A phenylalanine in a glycine-rich loop was the most distinctive residue of the site on this target, a bacterial HD-GYP domain-containing protein. Beside it lay a helical surface mixing nonpolar and basic side chains.

Target sequence: MDPIVEVLESAMAVQDPYTVGHQQRVARISLALAREMGLAERQIGNLEIAARLHDFGKISVPMGILSKRGKLSGHEMATLKRHPVTGVHMLKPLTLPTRSFLTIMQHHERINGSGYPFGLTGEDILLEAKILGVADVVEAIASHRPYRLSLGIEQALREIHLNKGILYDTPVVDALARLYSGNMFGDFLCL

Starting minibinder: MTALEALRRLHRKIMRKLDELELDNEDEDLTEEQKKMVDDPFDEFFKFAEESIEDWDDFYANR

Computed backbone of the complex, before any changes:
Amino acid sequence: MDPIVEVLESAMAVQDPYTVGHQQRVARISLALAREMGLAERQIGNLEIAARLHDFGKISVPMGILSKRGKLSGHEMATLKRHPVTGVHMLKPLTLPTRSFLTIMQHHERINGSGYPFGLTGEDILLEAKILGVADVVEAIASHRPYRLSLGIEQALREIHLNKGILYDTPVVDALARLYSGNMFGDFLCL
Amino acid sequence: MTALEALRRLHRKIMRKLDELELDNEDEDLTEEQKKMVDDPFDEFFKFAEESIEDWDDFYANR
Repeated sequence: MDPIVEVLESAMAVQDPYTVGHQQRVARISLALAREMGLAERQIGNLEIAARLHDFGKISVPMGILSKRGKLSGHEMATLKRHPVTGVHMLKPLTLPTRSFLTIMQHHERINGSGYPFGLTGEDILLEAKILGVADVVEAIASHRPYRLSLGIEQALREIHLNKGILYDTPVVDALARLYSGNMFGDFLCL
Repeated sequence: MTALEALRRLHRKIMRKLDELELDNEDEDLTEEQKKMVDDPFDEFFKFAEESIEDWDDFYANR
């Protein structure tokens, strides 16, 4: 499995090295959360695959949409929201675990049903996807401040904490807080 | 029933199968029969999701 993922990462990095770097940092955060929460090794393996490939579908999304700061139009938003499904479409010919595909498809779902692509609520979202979703948000917020990483991490933790039990799974948020108290976070965000 | 409602129902079927297998807590390899119990409904779900993708502007415009 690792050789296949490594080949896909190498191929993607030719066109979009920033997304590959993002995926790798998100994977490190995700696995740290999963281990802190005591997930089984099978779940951790499925999560690693999903995290390293979760944005693969962004290959099909125009950079103008991906880089846009303001409000996206309805069409632009629909195009962006397809990437979890288009990513799985591209990856489906590989013999990846179905749980990894589901985790990729769900990583933008939020527990109150406000996420995408399907608007799932917490009962219908895999734990792996809840972990990946939090890790993805943390990396995205922290990467806005690459030269002031501790400030970026604190901003990310504030967002996650303020929305605990609303957007983000409470056990996952609690695990994130424990990792931060252990001062482990800088090693996972090797920008 | 909307395409989105149908997709959610198919997805919930997959989630119930995963719960029945207790996959969240398993370190053991799945049997071929256990894999098929999840893979078949996932393939059905994913095929329908792909067939619905071109209508996604309406799908998200009302959210």

All structures and effects described here came from computational prediction, and none was measured.

The binder began as two helices joined by a loop. Its first helix set L4 and L7 against that phenylalanine, target F118, while F42 and F46 on its second helix covered the patch around target V88, K92 and M105. Each step was compared with the reference, the best design up to that point.

The first step, R8N with R63K, was predicted to be neutral. Binder R8 and R63 had hydrogen-bonded to the backbone of target F118 and G115, respectively. N8 only grazed the target and K63 found no stable partner, so these bonds appeared dispensable. The starting design remained the reference.

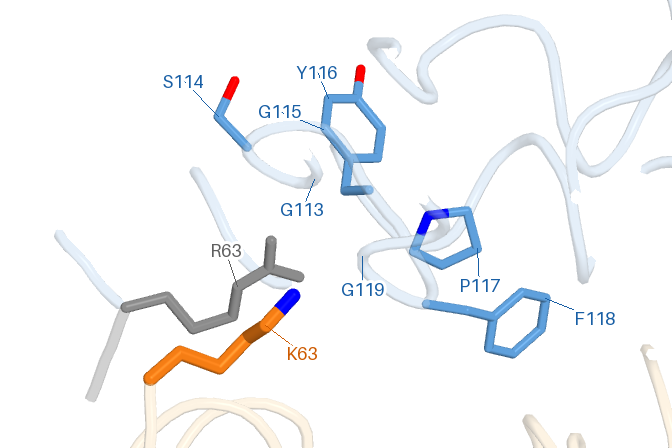
R63K near target G115 and F118, with the old side chain gray, the new one orange and target residues blue. Here and below, any dashes link polar atoms that lie close in one sampled model; only those that persist from model to model count as bonds in the text.

D24Y with F45M was predicted to bind worse, and the complex could not be modelled reliably. Binder D24 had made no lasting contact, whereas F45 had rested on target M105 and F118. Flexible methionine may have filled that space less well, though the two replacements were not separated.

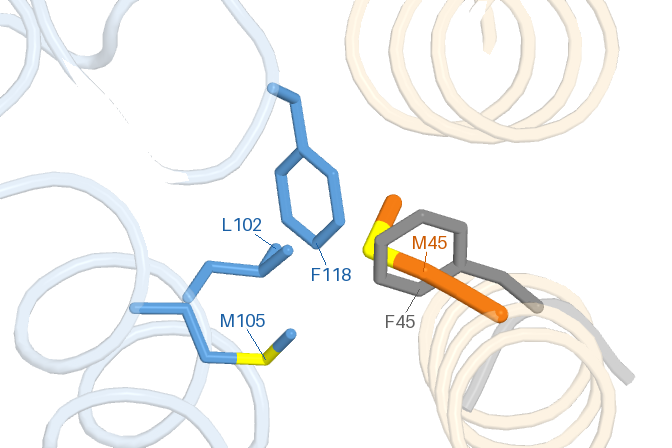
F45M, overlaid on the earlier pose, beside target L102, M105 and F118.

With D29S and F46Y, predicted affinity decreased and the binder's placement became uncertain. Its D29 had only brushed target R42, but F46 had lain against target V85, V88, H89, K92 and M105. An added hydroxyl may have been hard to accommodate on that largely nonpolar surface.

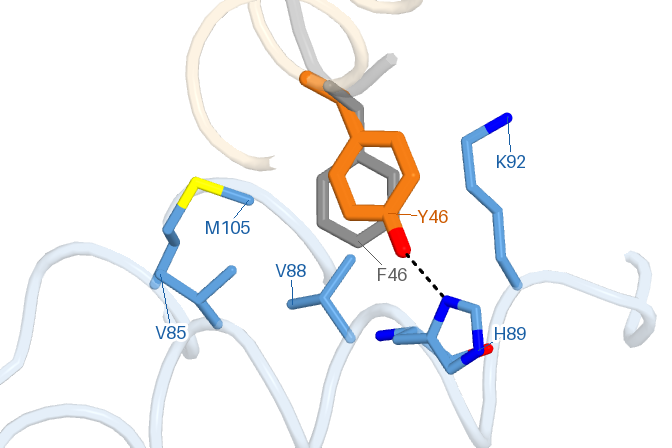
F46Y among target V85, V88, H89, K92 and M105.

The modelled interaction became weaker with D27M and W56Q, and no dependable arrangement emerged. Binder D27 had touched target A40 and hydrogen-bonded to the backbone of target E41. Binder W56 had covered target R82 and V85, offering a broad aromatic face that glutamine probably could not match.

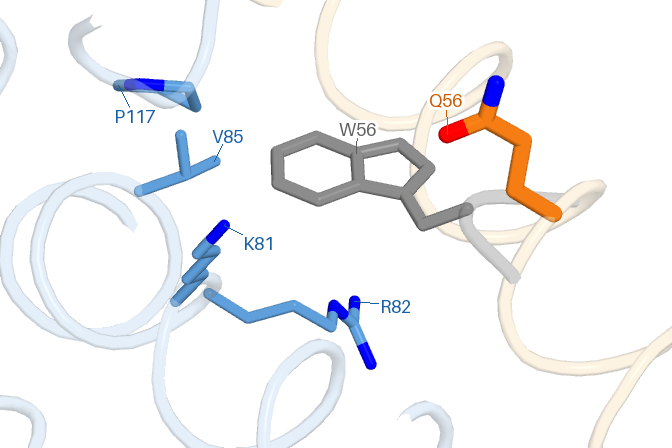
W56Q near target K81, R82, V85 and P117.

R8F together with F45W was predicted to be deleterious. Binder F8 traded the backbone hydrogen bond for packing on target L120. W45 kept target M105 and F118 and also reached L102, but binder L4 came away from F118. The larger ring may have pushed the first helix aside.

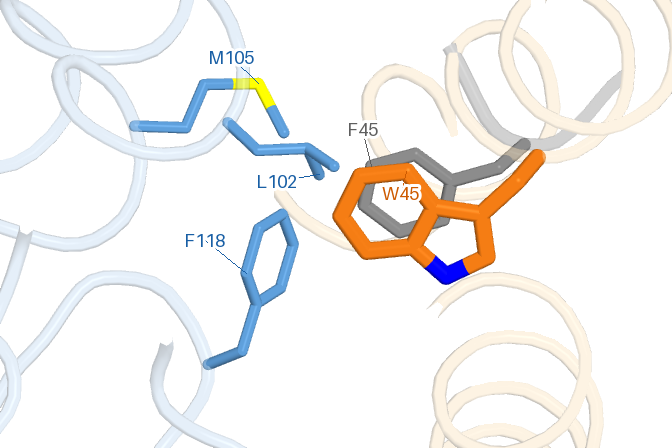
F45W against target L102, M105 and F118.

Combining H11F, L30I, D43Y and F59N lowered predicted affinity sharply and left the binding mode unresolved. Phenylalanine could not supply binder H11's hydrogen bond to target Q106, nor tyrosine D43's salt bridge to target K92. Binder L30 had leaned on target R42, and F59 had skimmed target P117 and F118. No single cause could be picked out.

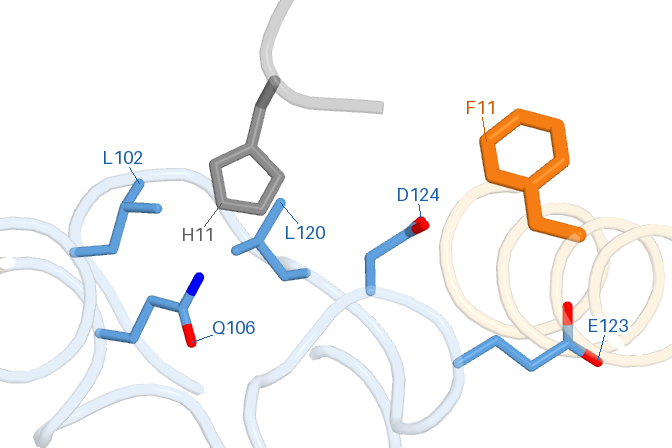
H11F, superimposed on the earlier pose, near target L102, Q106, L120 and D124.

The pair L7A and M15R was predicted to bind much worse, without a trustworthy model of the complex. Binder L7 had packed against target F118, and M15 against target D124, I125 and L126. Shortening one side chain and charging the other plausibly eroded the first helix's nonpolar face.

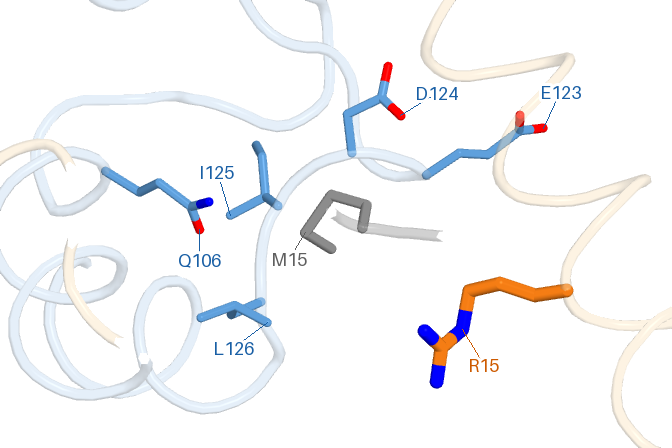
M15R, placed on the earlier pose, beside target D124, I125 and L126.

R8Q, L18E, D27R and D57V made the modelled interaction far weaker, and its geometry was unclear. Binder L18 had sat at the edge of target R99, L102 and L126, where a carboxylate might have been costly to shield from water. The set also changed R8 and D27, both bonded to target backbone, and D57, which lay loosely near target A78 and R82.

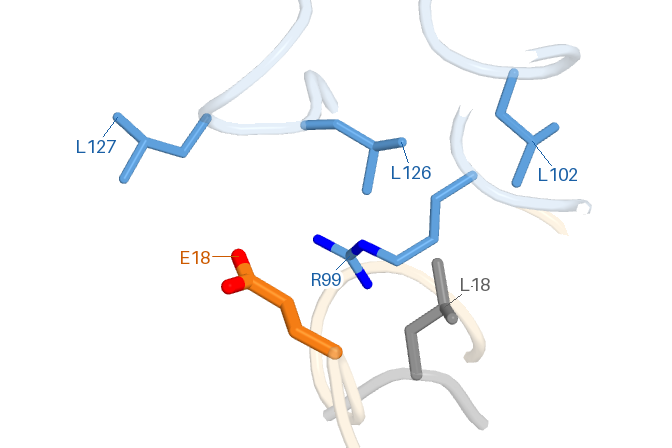
L18E near target R99, L102, L126 and L127.

Y60L with R63Q raised predicted affinity greatly. Binder L60 kept the tyrosine's packing on target A78, K81 and P117 but gave up target Y116 and a hydrogen bond to the P117 backbone. Q63 still bonded to the backbone of target G115, and the backbones of both new residues accepted hydrogen bonds from target K81.

Binder F59 also settled on target F118, and A61 on target G74, while binder D27 and L30 lost their contacts. The smaller leucine may have let the helix end seat more closely, although neither replacement was tried alone. This design became the reference.

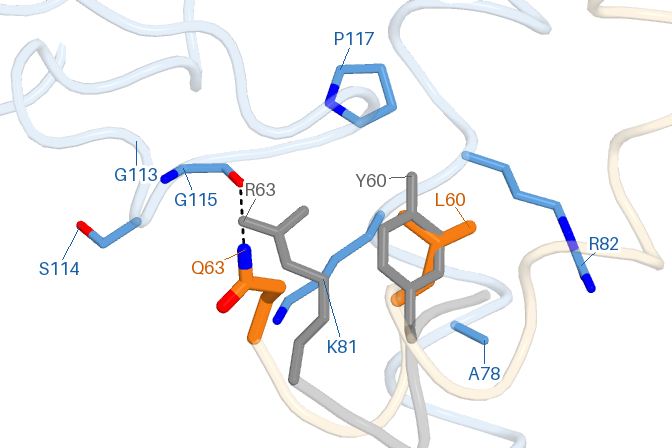
Y60L and R63Q near target A78, K81, G115 and P117.

E28R with F46Y was predicted to bind worse than the new reference. Binder E28 had been marginally in touch with target R42, and R28 had no regular partner. Y46 retained target V85, V88, H89 and K92 but lost M105. This second decline with tyrosine suggested that the hydroxyl fitted poorly, though it again had a companion replacement.

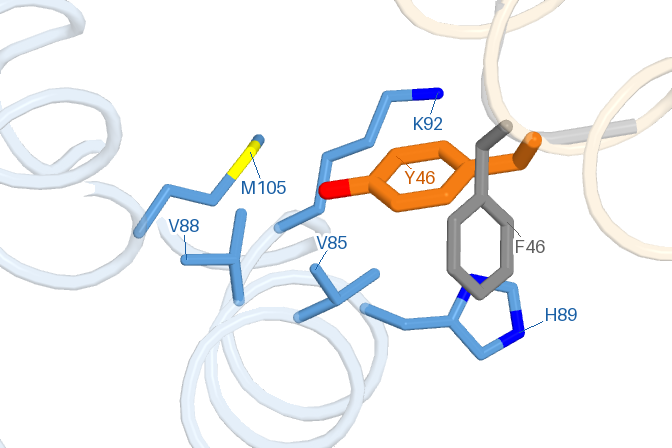
F46Y by target V88, H89 and M105, with the old binder laid onto the new pose.

L7I and L18R were predicted to be strongly deleterious, and the binder could not be positioned with confidence. Isoleucine branches nearer the backbone than leucine, which may have spoiled the fit of binder position 7 against target F118. R18 would have brought a positive charge close to target R99 and the nonpolar L102 and L126.

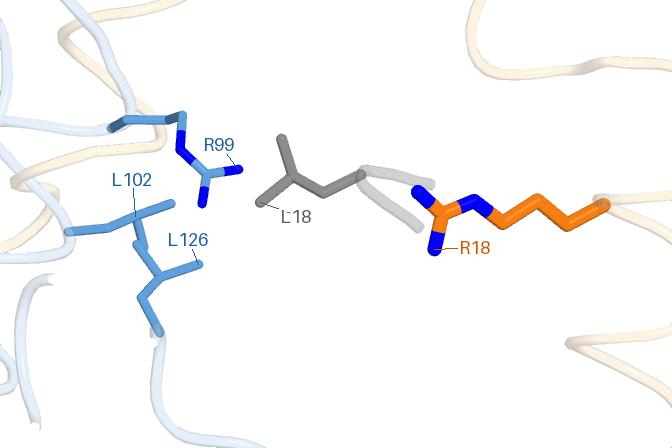
L18R, overlaid on the earlier pose, near target R99, L102 and L126.

The modelled interaction grew stronger with K35Q and F59W. Binder K35 had lacked a consistent contact, whereas Q35 hydrogen-bonded to target T98. W59 kept the packing on target F118 and G119 and extended it to P117, as might be expected of a wider ring on this loop. Binder D19 also gained a salt bridge to target R99, while Q63 lost its bond to target K81. Both replacements entered the reference.

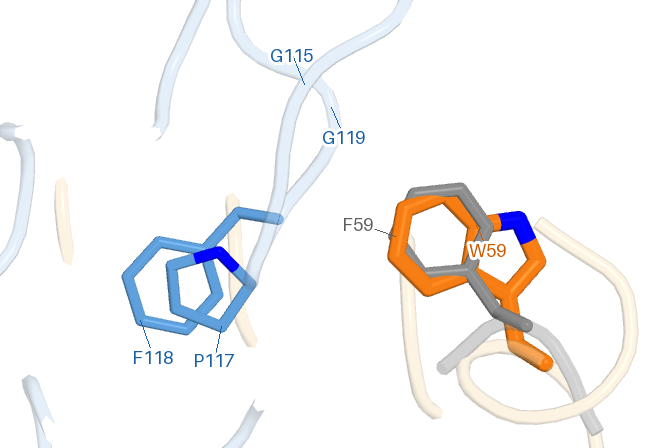
F59W against target P117, F118 and G119.

Predicted affinity fell steeply with D39W and Q63F. Binder W39 gave up a salt bridge to target K92 and spread over the patch around target V88, F101 and M105. F63 exchanged hydrogen bonds to the backbone of target S114 and G115 for packing on K81, R82 and P117. Meanwhile binder H11 lost packing on target M105 and Q106, and R12 its salt bridge to target D124. The added bulk seemed to have displaced the first helix.

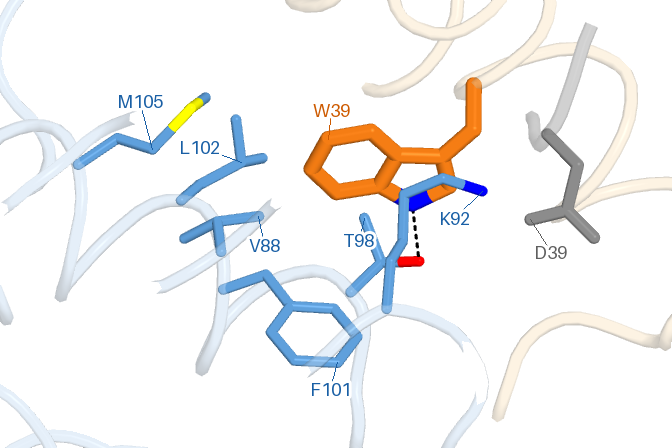
D39W among target V88, K92, T98, F101 and M105.

E22I with F46L was predicted to bind far worse. Binder I22 lost the glutamate's salt bridge to target R99. L46 stayed on target V88, H89 and K92 but no longer reached V85, and binder H11 slipped off target M105 and F118. Either the missing charge or the smaller side chain could have been responsible.

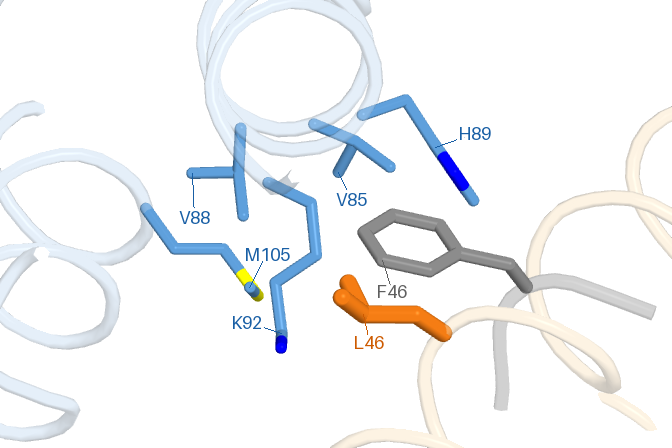
F46L beside target V85, V88, H89 and K92.

Together, V38I, P41L, F45L and I53Q were predicted to be beneficial. Binder I38 loosened its contact with target T98, L41 stayed clear of the target as proline had, and Q53 kept the packing on target R82. L45 held target M105 and F118 but released V85, and binder Q63 regained its backbone bond to target K81. These contacts did not readily explain the gain, though replacing proline may have steadied the second helix. All four were carried into the reference.

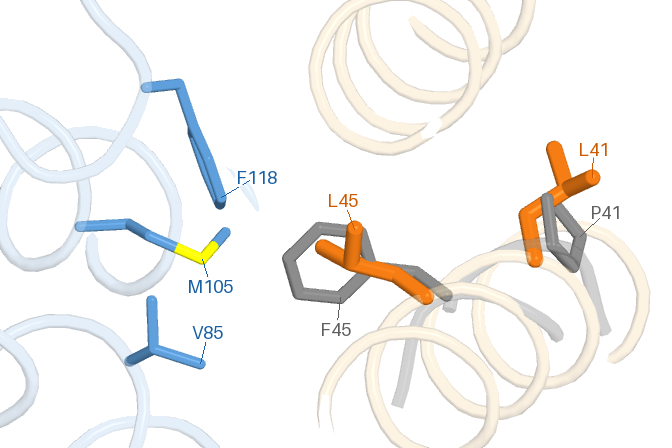
F45L and P41L, shown with target V85, M105 and F118.

L18F, D27F, D57F and A61F weakened the modelled interaction greatly. Binder F18 lay on target T98 and R99 as leucine had, and F27 remained peripheral. F57 and F61 both reached target H75, but D57's salt bridge to target R82 was gone, as was binder Q63's bond to target K81. The extra aromatic surface apparently did not make up for those polar links.

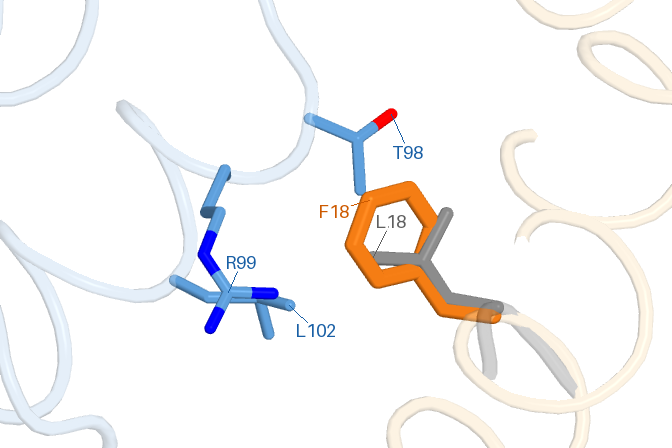
L18F near target T98, R99 and L102.

With L45Y and A61K, predicted affinity decreased. Binder Y45 still lay on target M105 and F118, and K61 on target G74, while binder H11 shifted from F118 to M105. The contacts offered little explanation, although tyrosine may have crowded its neighbours, and lysine added positive charge near an already basic surface.

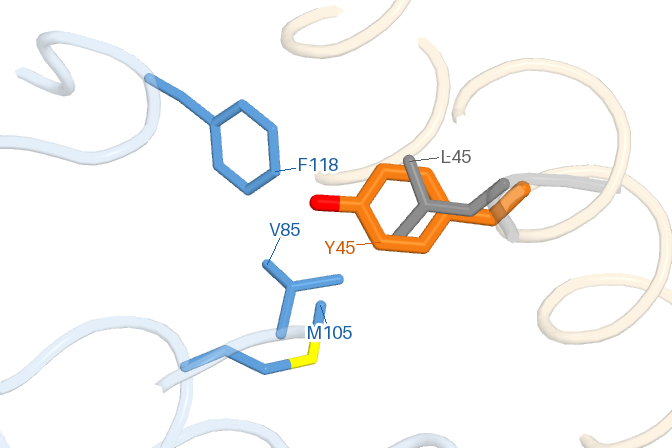
L45Y beside target V85, M105 and F118.

The best design overall carried K35Q, V38I, P41L, F45L, I53Q, F59W, Y60L and R63Q. It was predicted to bind far better than the start, with a confidently modelled interface.

Final sequence: MTALEALRRLHRKIMRKLDELELDNEDEDLTEEQQKMIDDLFDELFKFAEESQEDWDDWLANQ

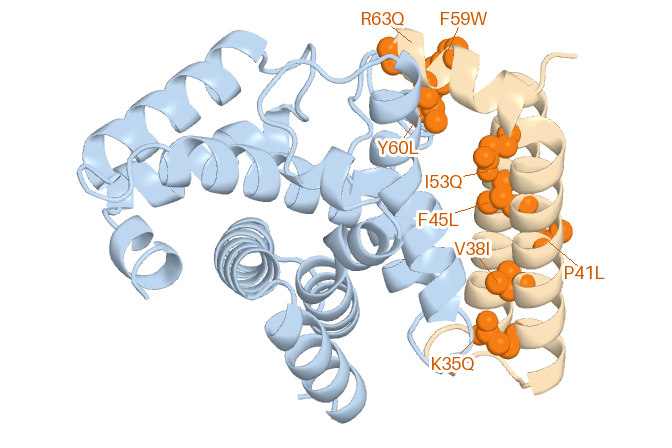
The final complex, with the target pale blue, the binder pale orange and side chains that differ from the start as orange spheres.

Although no replacement was tested alone, the predictions favored surrounding target F118 with binder leucines at 4, 7 and 45 and tryptophans at 56 and 59. Binder F42 and F46 covered the patch around target V88 and K92, with phenylalanine preferred over tyrosine or leucine at 46. Binder M15 and L18 supplied nonpolar packing near target L102 and R99, and L60 with Q63 suited the region between target K81 and G115.

Around this core, the favored design set binder acids against target bases: D19 and E22 with R99, D39 with K92, and D57 with R82. Binder R12 paired with target D124, while binder H11 and Q35 hydrogen-bonded to target Q106 and T98. The predictions argued against trading such polar partners for hydrophobic bulk, shortening or reshaping binder L7, placing a charge or ring at 18, or putting tryptophan or tyrosine at 45.